# Substitutions in an antibody Fv against a lophotrochozoan glutaredoxin domain-containing protein

Target, a glutaredoxin domain-containing protein from Lophotrochozoa: MASAIPFVDYKIKQRKVLLFSKTFSPESSMVKSILSQYSLSDKDYEIVEIEKRQDCVQIENYFQFLCLDDSRAVPQLFIDGHYIGGAKQINLLQKSGELKRILKEAHALD

Starting Fv, numbered sequentially along each chain: VH: QVQLVQSGAEVKKPGSSVKVSCKASGYTISDYLMHWVRQAPGQGLEWIGYIWPDFDSTEYNQKFKDKATITADESTNTAYMELSSLRSEDTAVYYCARMSEYDDYWGQGTLVTVSS VL: DIQMTQSPSTLSASVGDRVTITCSASSSDGANHWYQQKPGKAPKLLIYTADNLKSGVPARFSGSGSGTEFTLTISSLQPDDFATYYCHQVGKHQYTFGQGTKVEVK

This is the structural model for those sequences.
Amino acid sequence: MASAIPFVDYKIKQRKVLLFSKTFSPESSMVKSILSQYSLSDKDYEIVEIEKRQDCVQIENYFQFLCLDDSRAVPQLFIDGHYIGGAKQINLLQKSGELKRILKEAHALD
Amino acid sequence: QVQLVQSGAEVKKPGSSVKVSCKASGYTISDYLMHWVRQAPGQGLEWIGYIWPDFDSTEYNQKFKDKATITADESTNTAYMELSSLRSEDTAVYYCARMSEYDDYWGQGTLVTVSS
Amino acid sequence: DIQMTQSPSTLSASVGDRVTITCSASSSDGANHWYQQKPGKAPKLLIYTADNLKSGVPARFSGSGSGTEFTLTISSLQPDDFATYYCHQVGKHQYTFGQGTKVEVK
């Protein structure tokens, strides 16, 4: 229980592209579909499914504390240790071409 | 404050169609899934489908795939569900709903009565 | 696709009774929620992800279960709790409601 903050912070720093997700979430599935277009390597990209974790609520509380988009909701995307956004922001970045630029700057694309 | 206000009750003949509206206020409908759910008199809830306008994404319960068409008009912040080829068994209250994991907002329901 | 079975279909109870409603899902994938619906009103979310109370829901409501078996409990039934209760399974492409349990106040 008390480990949720260190866990989230560790995961954000551990991977170039980190997606917090729930397997049943349509919003999460849409973001996974967007990201799949980039063929990111497994060393760079991790999906953390939180719904079956014992600390799921504590992770959501931490998202709320961080004042993320849609507060407690998934998906939440981090690239190169920086918060990128939830489903709406990721979709806007994809449509504008900015998501590709961000991924290139993080060296998650060739 | 989020509100969903639906169009009024309809009485229809078999074989006709009906279009139910759901006007949202307090948020932009393109940002969230909008679900449609029906409830026949004395019966339980049945999920019909959803639309997510930002992604031009719809999903339908297979039972309703050839019966219902879900659309949205972002300029009026309004979602729609059209039912075609109405039959008496389509008589029900139809709800629009924004259902997230930990929050829900429902319209007041629209009674559609199909009778000769 | 997910099939949901609630038990009982109808339950007669008095104010102060402990009420238990069960729900069985055909698959363990997805998340289970509980909704309350009063006559003439839209449904309202009570419990999300099996055992989490929605904000503003009285503490007499509780949820439990995992996998394919879920339970809604009202520890001491109040007059305001006369309603129909639905379990709801959210899967990847499916949003299935149980058939409902009508709780009638004697």

All structures and effects on binding were predicted computationally, not measured.

## CDR-H1, CDR-H2 and CDR-L3 at the target helices

The first variant carried VH S30A, at a CDR-H1 serine that made no lasting contact with the target. Predicted binding was unchanged. The alanine also stayed clear of the target, suggesting that the hydroxyl contributed little, and the starting design remained the current lead.

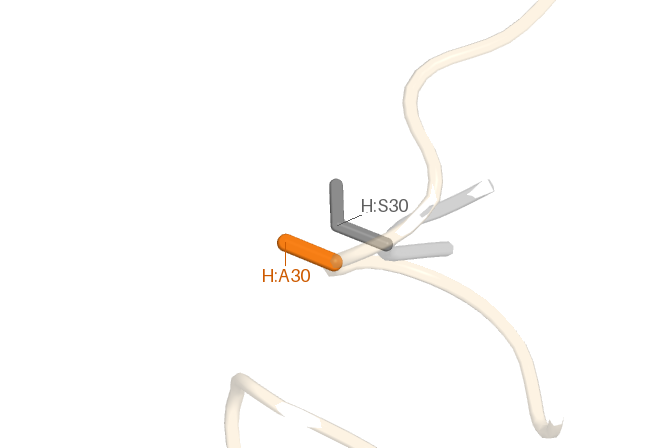
VH S30A, with no target residue near enough to draw; close-ups show the old side chain in gray, the new one in orange and target residues in blue. The close-ups each come from a single predicted structure, whose polar contacts are dashed; the discussion ignores those that don't recur across predictions.

VL Y95H replaced a CDR-L3 tyrosine that grazed target Pro26. Predicted binding was greatly reduced, and the complex could not be modelled with confidence. So light a contact does not explain the loss. The tyrosine may have supported the surrounding loops in a way that the smaller, more polar histidine could not.

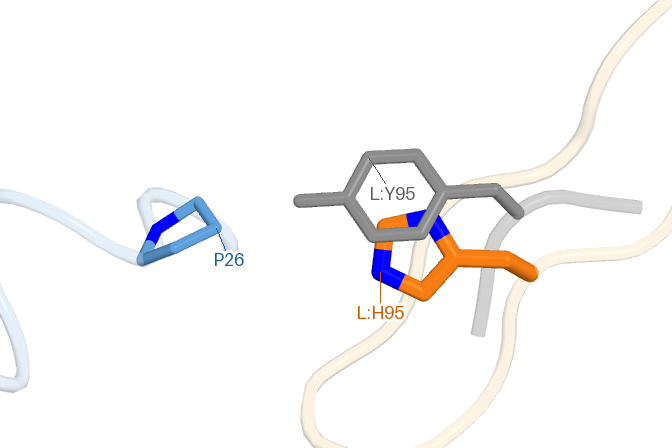
VL Y95H beside target Pro26.

VH D54F+S57A altered CDR-H2, where Asp54 formed a backbone hydrogen bond with target Lys95 and Ser57 brushed target Met30. The pair was predicted to diminish binding sharply. No reliable pose emerged. A rigid phenyl ring may have been hard to accommodate in this loop, but its effect could not be separated from that of removing the serine hydroxyl.

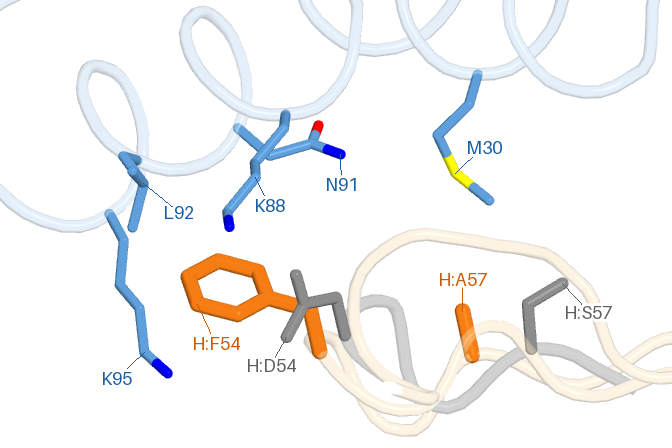
VH D54F+S57A with target Met30, Lys88, Asn91 and Lys95.

In CDR-H1, VH Y32L removed a tyrosine in marginal contact with target Asp70. Predicted binding was reduced, and the placement of the Fv became uncertain. Leucine has neither the reach nor the hydroxyl of tyrosine, so it was probably a poorer neighbor for the carboxylate.

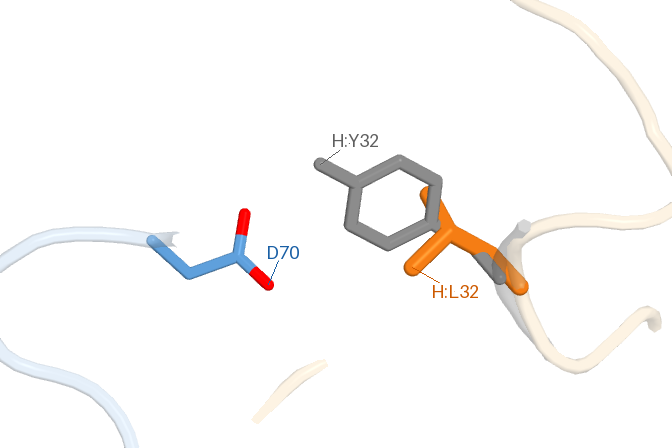
VH Y32L near target Asp70.

VH F55Y added a hydroxyl to the CDR-H2 ring that packed against target Met30, Ile34 and Asn91. This substitution was predicted to diminish binding severely, and it yielded no dependable model of the complex. Met30 and Ile34 offer a nonpolar helical surface, where burying a hydroxyl would probably cost its hydration and crowd the fit.

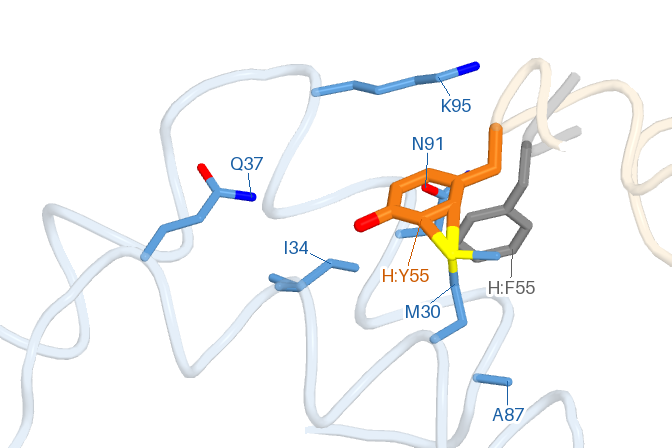
VH F55Y among target Met30, Ile34, Ala87 and Asn91.

## The CDR3 loops and neighboring positions

The next variant combined VH Y102F+VL K92T. In CDR-H3, VH Tyr102 hydrogen-bonded to the backbone of target Asp70 and lay against Arg72 and Ala73, while VL Lys92 in CDR-L3 only skimmed target Thr23. Predicted binding was improved, and this variant became the current lead.

VH Phe102 gave up the hydrogen bond but kept the packing and extended it to target Glu60. VL Thr92 lightly touched target Thr23 and Phe24. The ring may have settled differently without its hydroxyl, or removing a lysine near a basic stretch of the target may have helped. The variant did not distinguish these possibilities.

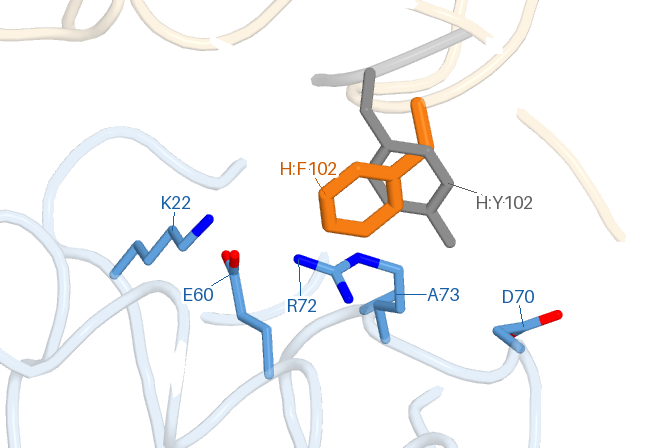
VH Y102F with target Glu60, Asp70, Arg72 and Ala73.

VH S57L enlarged the CDR-H2 serine at the edge of target Met30. Predicted binding was much reduced, with no well-defined pose. Leucine is usually a good partner for methionine, so the cause may have been a lack of room in the loop as it then stood, with the bulky VH Trp52 also against Met30.

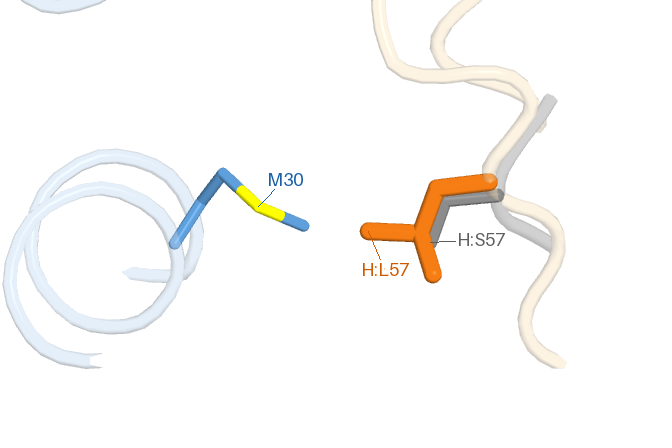
VH S57L next to target Met30.

In VH S100D+VL G30S+VL T92D, the original VH Ser100 had no persistent target contact. VL Gly30 in CDR-L1 grazed target Phe24, and VL Thr92 grazed both Thr23 and Phe24. The combination left predicted binding essentially unchanged and was not retained.

Neither aspartate engaged the target, and VL Ser30 kept only the faint contact with Phe24. Elsewhere in CDR-L3, VL His93 and Tyr95 packed against target Pro26, and His93 hydrogen-bonded to target Ser29. These additional contacts brought no net benefit.

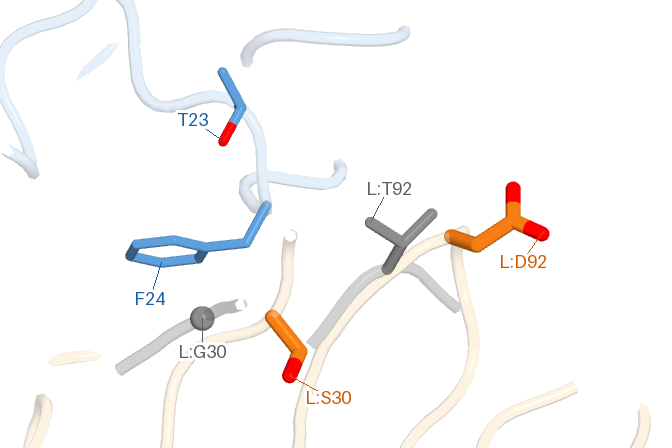
VL G30S+T92D beside target Thr23 and Phe24.

VH Y32D+Y50L+E101D spanned all three VH CDRs. In the current lead, Tyr32 hydrogen-bonded to target Asp70 and Tyr50 lightly touched target Pro26. Glu101 packed against target Lys22 and formed a salt bridge with it, despite lying near the like-charged Glu60.

Predicted binding was strongly reduced, and no trustworthy pose was obtained. VH Asp32 could have been repelled by target Asp70, the shorter VH Asp101 could have fallen short of Lys22, and VH Leu50 lacked the ring that had faced Pro26. Their individual shares were unresolved.

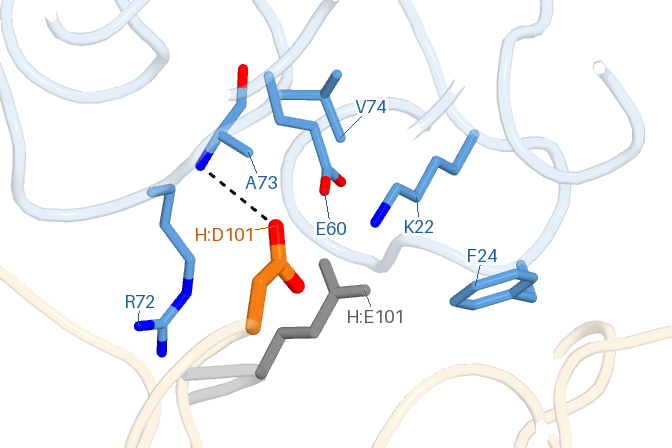
VH E101D with target Lys22, Phe24 and Glu60.

VL G91T introduced a side chain at a CDR-L3 glycine that made only glancing contact with target Phe24. It was predicted to boost binding and was carried into the current lead. VL Thr91 itself still touched Phe24 only lightly, but the adjacent Thr92 now packed against that residue and formed a backbone-to-backbone hydrogen bond with it. Replacing flexible glycine with a β-branched residue probably held the loop in a shape suited to this pairing.

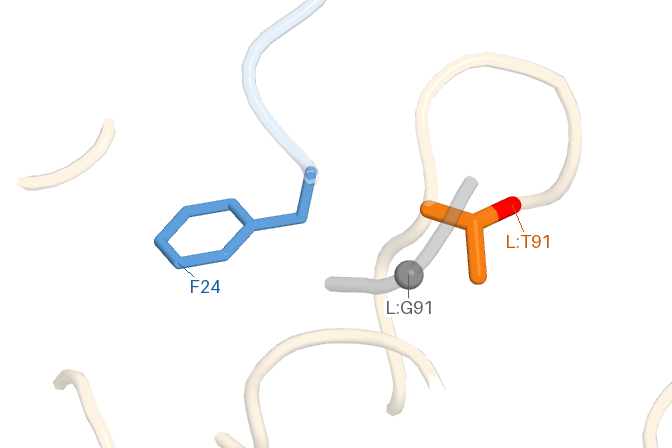
VL G91T next to target Phe24.

## CDR-H2 and the surrounding loops

VH D54L replaced the aspartate that by then formed backbone hydrogen bonds with target Asn91 and Lys95. Predicted binding was substantially reduced. The leucine packed against target Lys88 and kept the bond to Lys95, but the bond to Asn91 was gone. In this loop context, the new packing apparently did not offset the loss of that bond and of a negative charge near the target lysines.

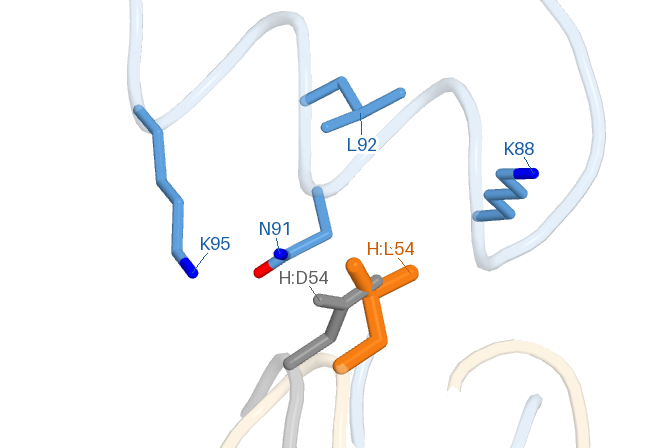
VH D54L with target Lys88, Asn91 and Lys95.

VH Y32D+D54G+E101D changed three polar anchors together. Tyr32 bonded to target Asp70, Asp54 to target Asn91 and Lys95, and Glu101 paired with target Lys22 while resting against Phe24. The variant was predicted to diminish binding greatly and gave no credible pose. Glycine may have loosened CDR-H2. The recurrence of Y32D+E101D in another heavily penalized variant also cast suspicion on that pair, without singling out either member.

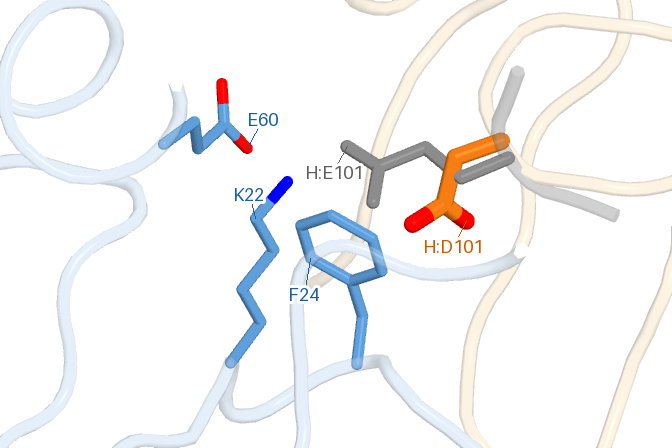
VH E101D near target Lys22, Phe24 and Glu60.

VL Y95V shortened the CDR-L3 tyrosine that brushed target Pro26. Predicted binding was markedly reduced. The valine made no sustained contact with the target. Because histidine had also been poorly tolerated and the original contact was slight, the tyrosine more likely served a structural role, perhaps in packing between VH and VL.

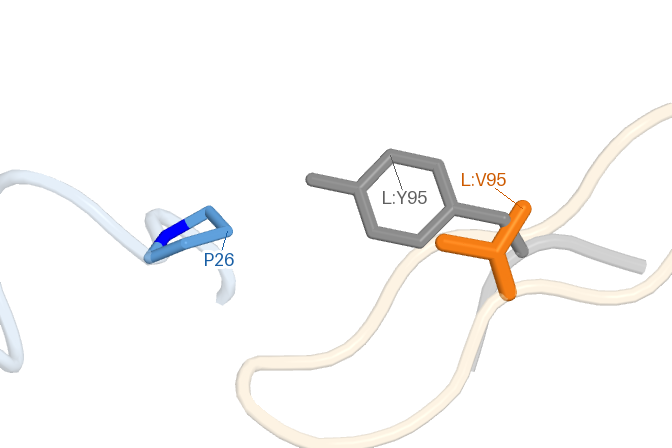
VL Y95V near target Pro26.

VH W52L reduced the size of a CDR-H2 residue that packed against target Glu27, Met30 and Ala87. Predicted binding was improved, making this variant the current lead. Leucine kept only the contact with Met30, so added packing did not account for the gain. A smaller nonpolar side chain may have relieved crowding against the target helices.

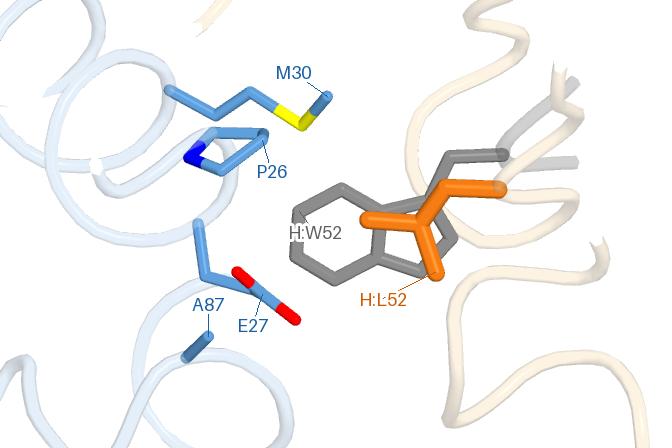
VH W52L with target Glu27, Met30 and Ala87.

VH D31N+L52Y+S57R followed. Asp31 in CDR-H1 packed against target Lys88 and formed a salt bridge with it, while Leu52 and Ser57 both rested against target Met30. The set was predicted to diminish binding and was dropped.

VH Asn31 still lay against Lys88 but lacked the charge for a salt bridge. VH Tyr52 reached target Glu27 as well as Met30, VH Arg57 stayed on Met30, and VH Tyr50 no longer packed against Pro26. The lost ion pair and renewed bulk in CDR-H2 were both plausible causes.

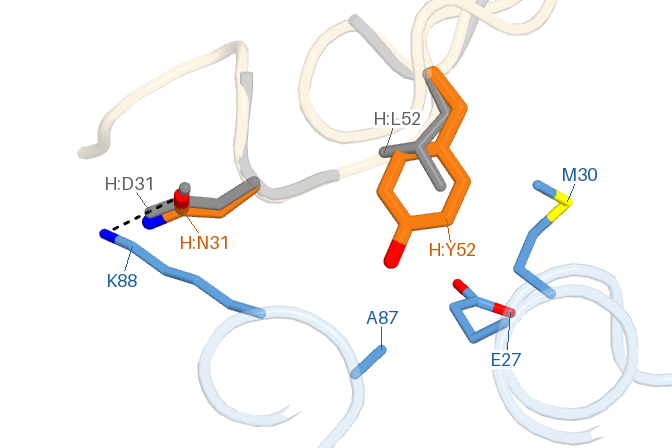
VH D31N+L52Y with target Glu27, Met30 and Lys88.

VH D54L+S57L+T58I made CDR-H2 more hydrophobic. Asp54 had backbone hydrogen bonds with target Asn91 and Lys95, Ser57 lay against target Met30, and Thr58 had no stable target contact. Together the substitutions were predicted to boost binding, and they entered the current lead.

VH Leu54 packed against target Ala87, Lys88 and Asn91 and retained the backbone bond to Asn91. VH Leu57 covered Met30, while Ile58 remained off the target. Packing was lost between VH Leu52 and target Met30, VH Leu33 and target Glu27, and VL Tyr95 and target Pro26.

D54L and S57L had each been strongly unfavorable alone, when VH Trp52 was present. The smaller Leu52 may have let the loop reposition to accept them, although cooperation between the new leucines or an effect of Ile58 was also possible.

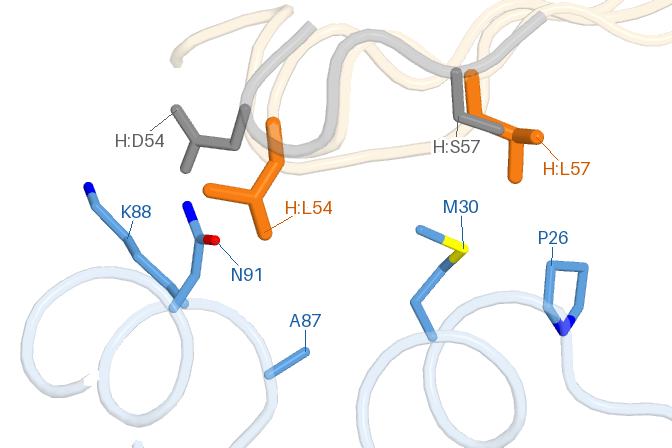
VH D54L+S57L with target Met30, Ala87, Lys88 and Asn91.

## CDR-H3 at the target Arg72–Ala73 loop

VH S100Y+VL K54A changed positions in CDR-H3 and CDR-L2, neither of which was in regular contact with the target. Predicted binding was reduced. VH Tyr100 packed against target Ala73, while VH Phe102 lost its packing on Ala73 and Glu60. The new ring may have displaced its neighbor. VL Ala54 stayed away from the target, though an indirect effect was not excluded.

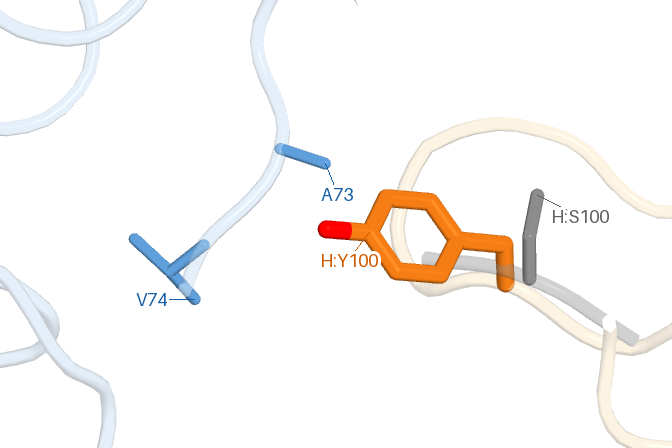
VH S100Y beside target Ala73 and Val74.

VH F102Y restored the original hydroxyl to the ring that packed against target Glu60, Arg72 and Ala73. Predicted binding was about the same, and the current lead kept phenylalanine. The tyrosine packed only against Arg72 and did not recover its bond to Asp70. Either ring therefore appeared acceptable here, which cautioned against crediting the earlier paired improvement to Y102F alone.

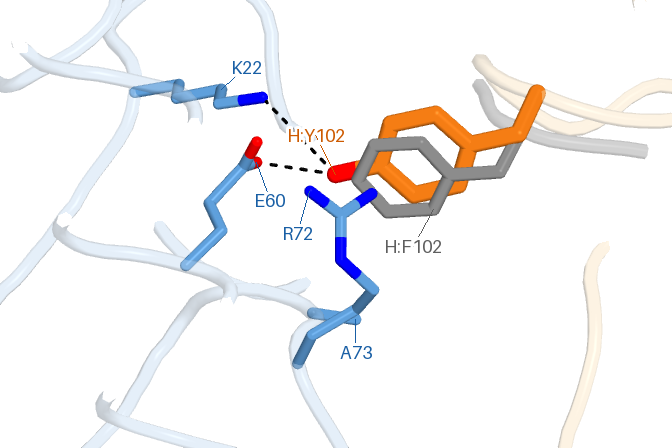
VH F102Y with target Glu60, Arg72 and Ala73.

## The interface as a whole

The best design carried VH W52L+D54L+S57L+T58I+Y102F and VL G91T+K92T. Its predicted binding was greatly improved over that of the starting Fv, and its interface was modelled with confidence.

Final Fv: VH: QVQLVQSGAEVKKPGSSVKVSCKASGYTISDYLMHWVRQAPGQGLEWIGYILPLFDLIEYNQKFKDKATITADESTNTAYMELSSLRSEDTAVYYCARMSEFDDYWGQGTLVTVSS VL: DIQMTQSPSTLSASVGDRVTITCSASSSDGANHWYQQKPGKAPKLLIYTADNLKSGVPARFSGSGSGTEFTLTISSLQPDDFATYYCHQVTTHQYTFGQGTKVEVK

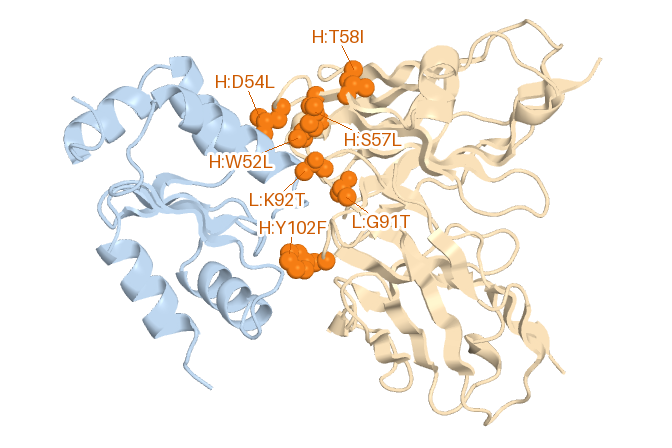
The final complex, with the target in pale blue, the Fv in pale orange and side chains that differ from the start as orange spheres.

On the target helices bearing Met30, Ala87 and Asn91, the predictions favored a nonpolar CDR-H2, with phenylalanine at VH 55 and leucines at VH 52, 54 and 57. The leucines at 54 and 57 were favorable only together, alongside Leu52 and Ile58. At target Phe24, the models preferred a CDR-L3 with threonine at VL 91, where VL Thr92 supplied packing and a backbone hydrogen bond and VL Ala31 packed nearby.

The best models also kept acidic partners for the target lysines, VH Glu101 for Lys22 and VH Asp31 for Lys88, although neither was tested alone. VH Leu33 and Tyr50 covered target Pro26, and an aromatic ring at VH 102 lay against target Arg72. Tyrosines were favored at VH 32, near target Asp70, and at VL 95, despite its limited contact.

The predictions argued against a hydroxyl on the ring at VH 55, smaller residues at VH 32 or VL 95, and isolated leucine substitutions at VH 54 or 57 while Trp52 remained. Less directly, they disfavored a large ring at VH 100 and shortening or neutralizing the acidic anchors. Throughout, additional contacts were no guarantee of better predicted binding.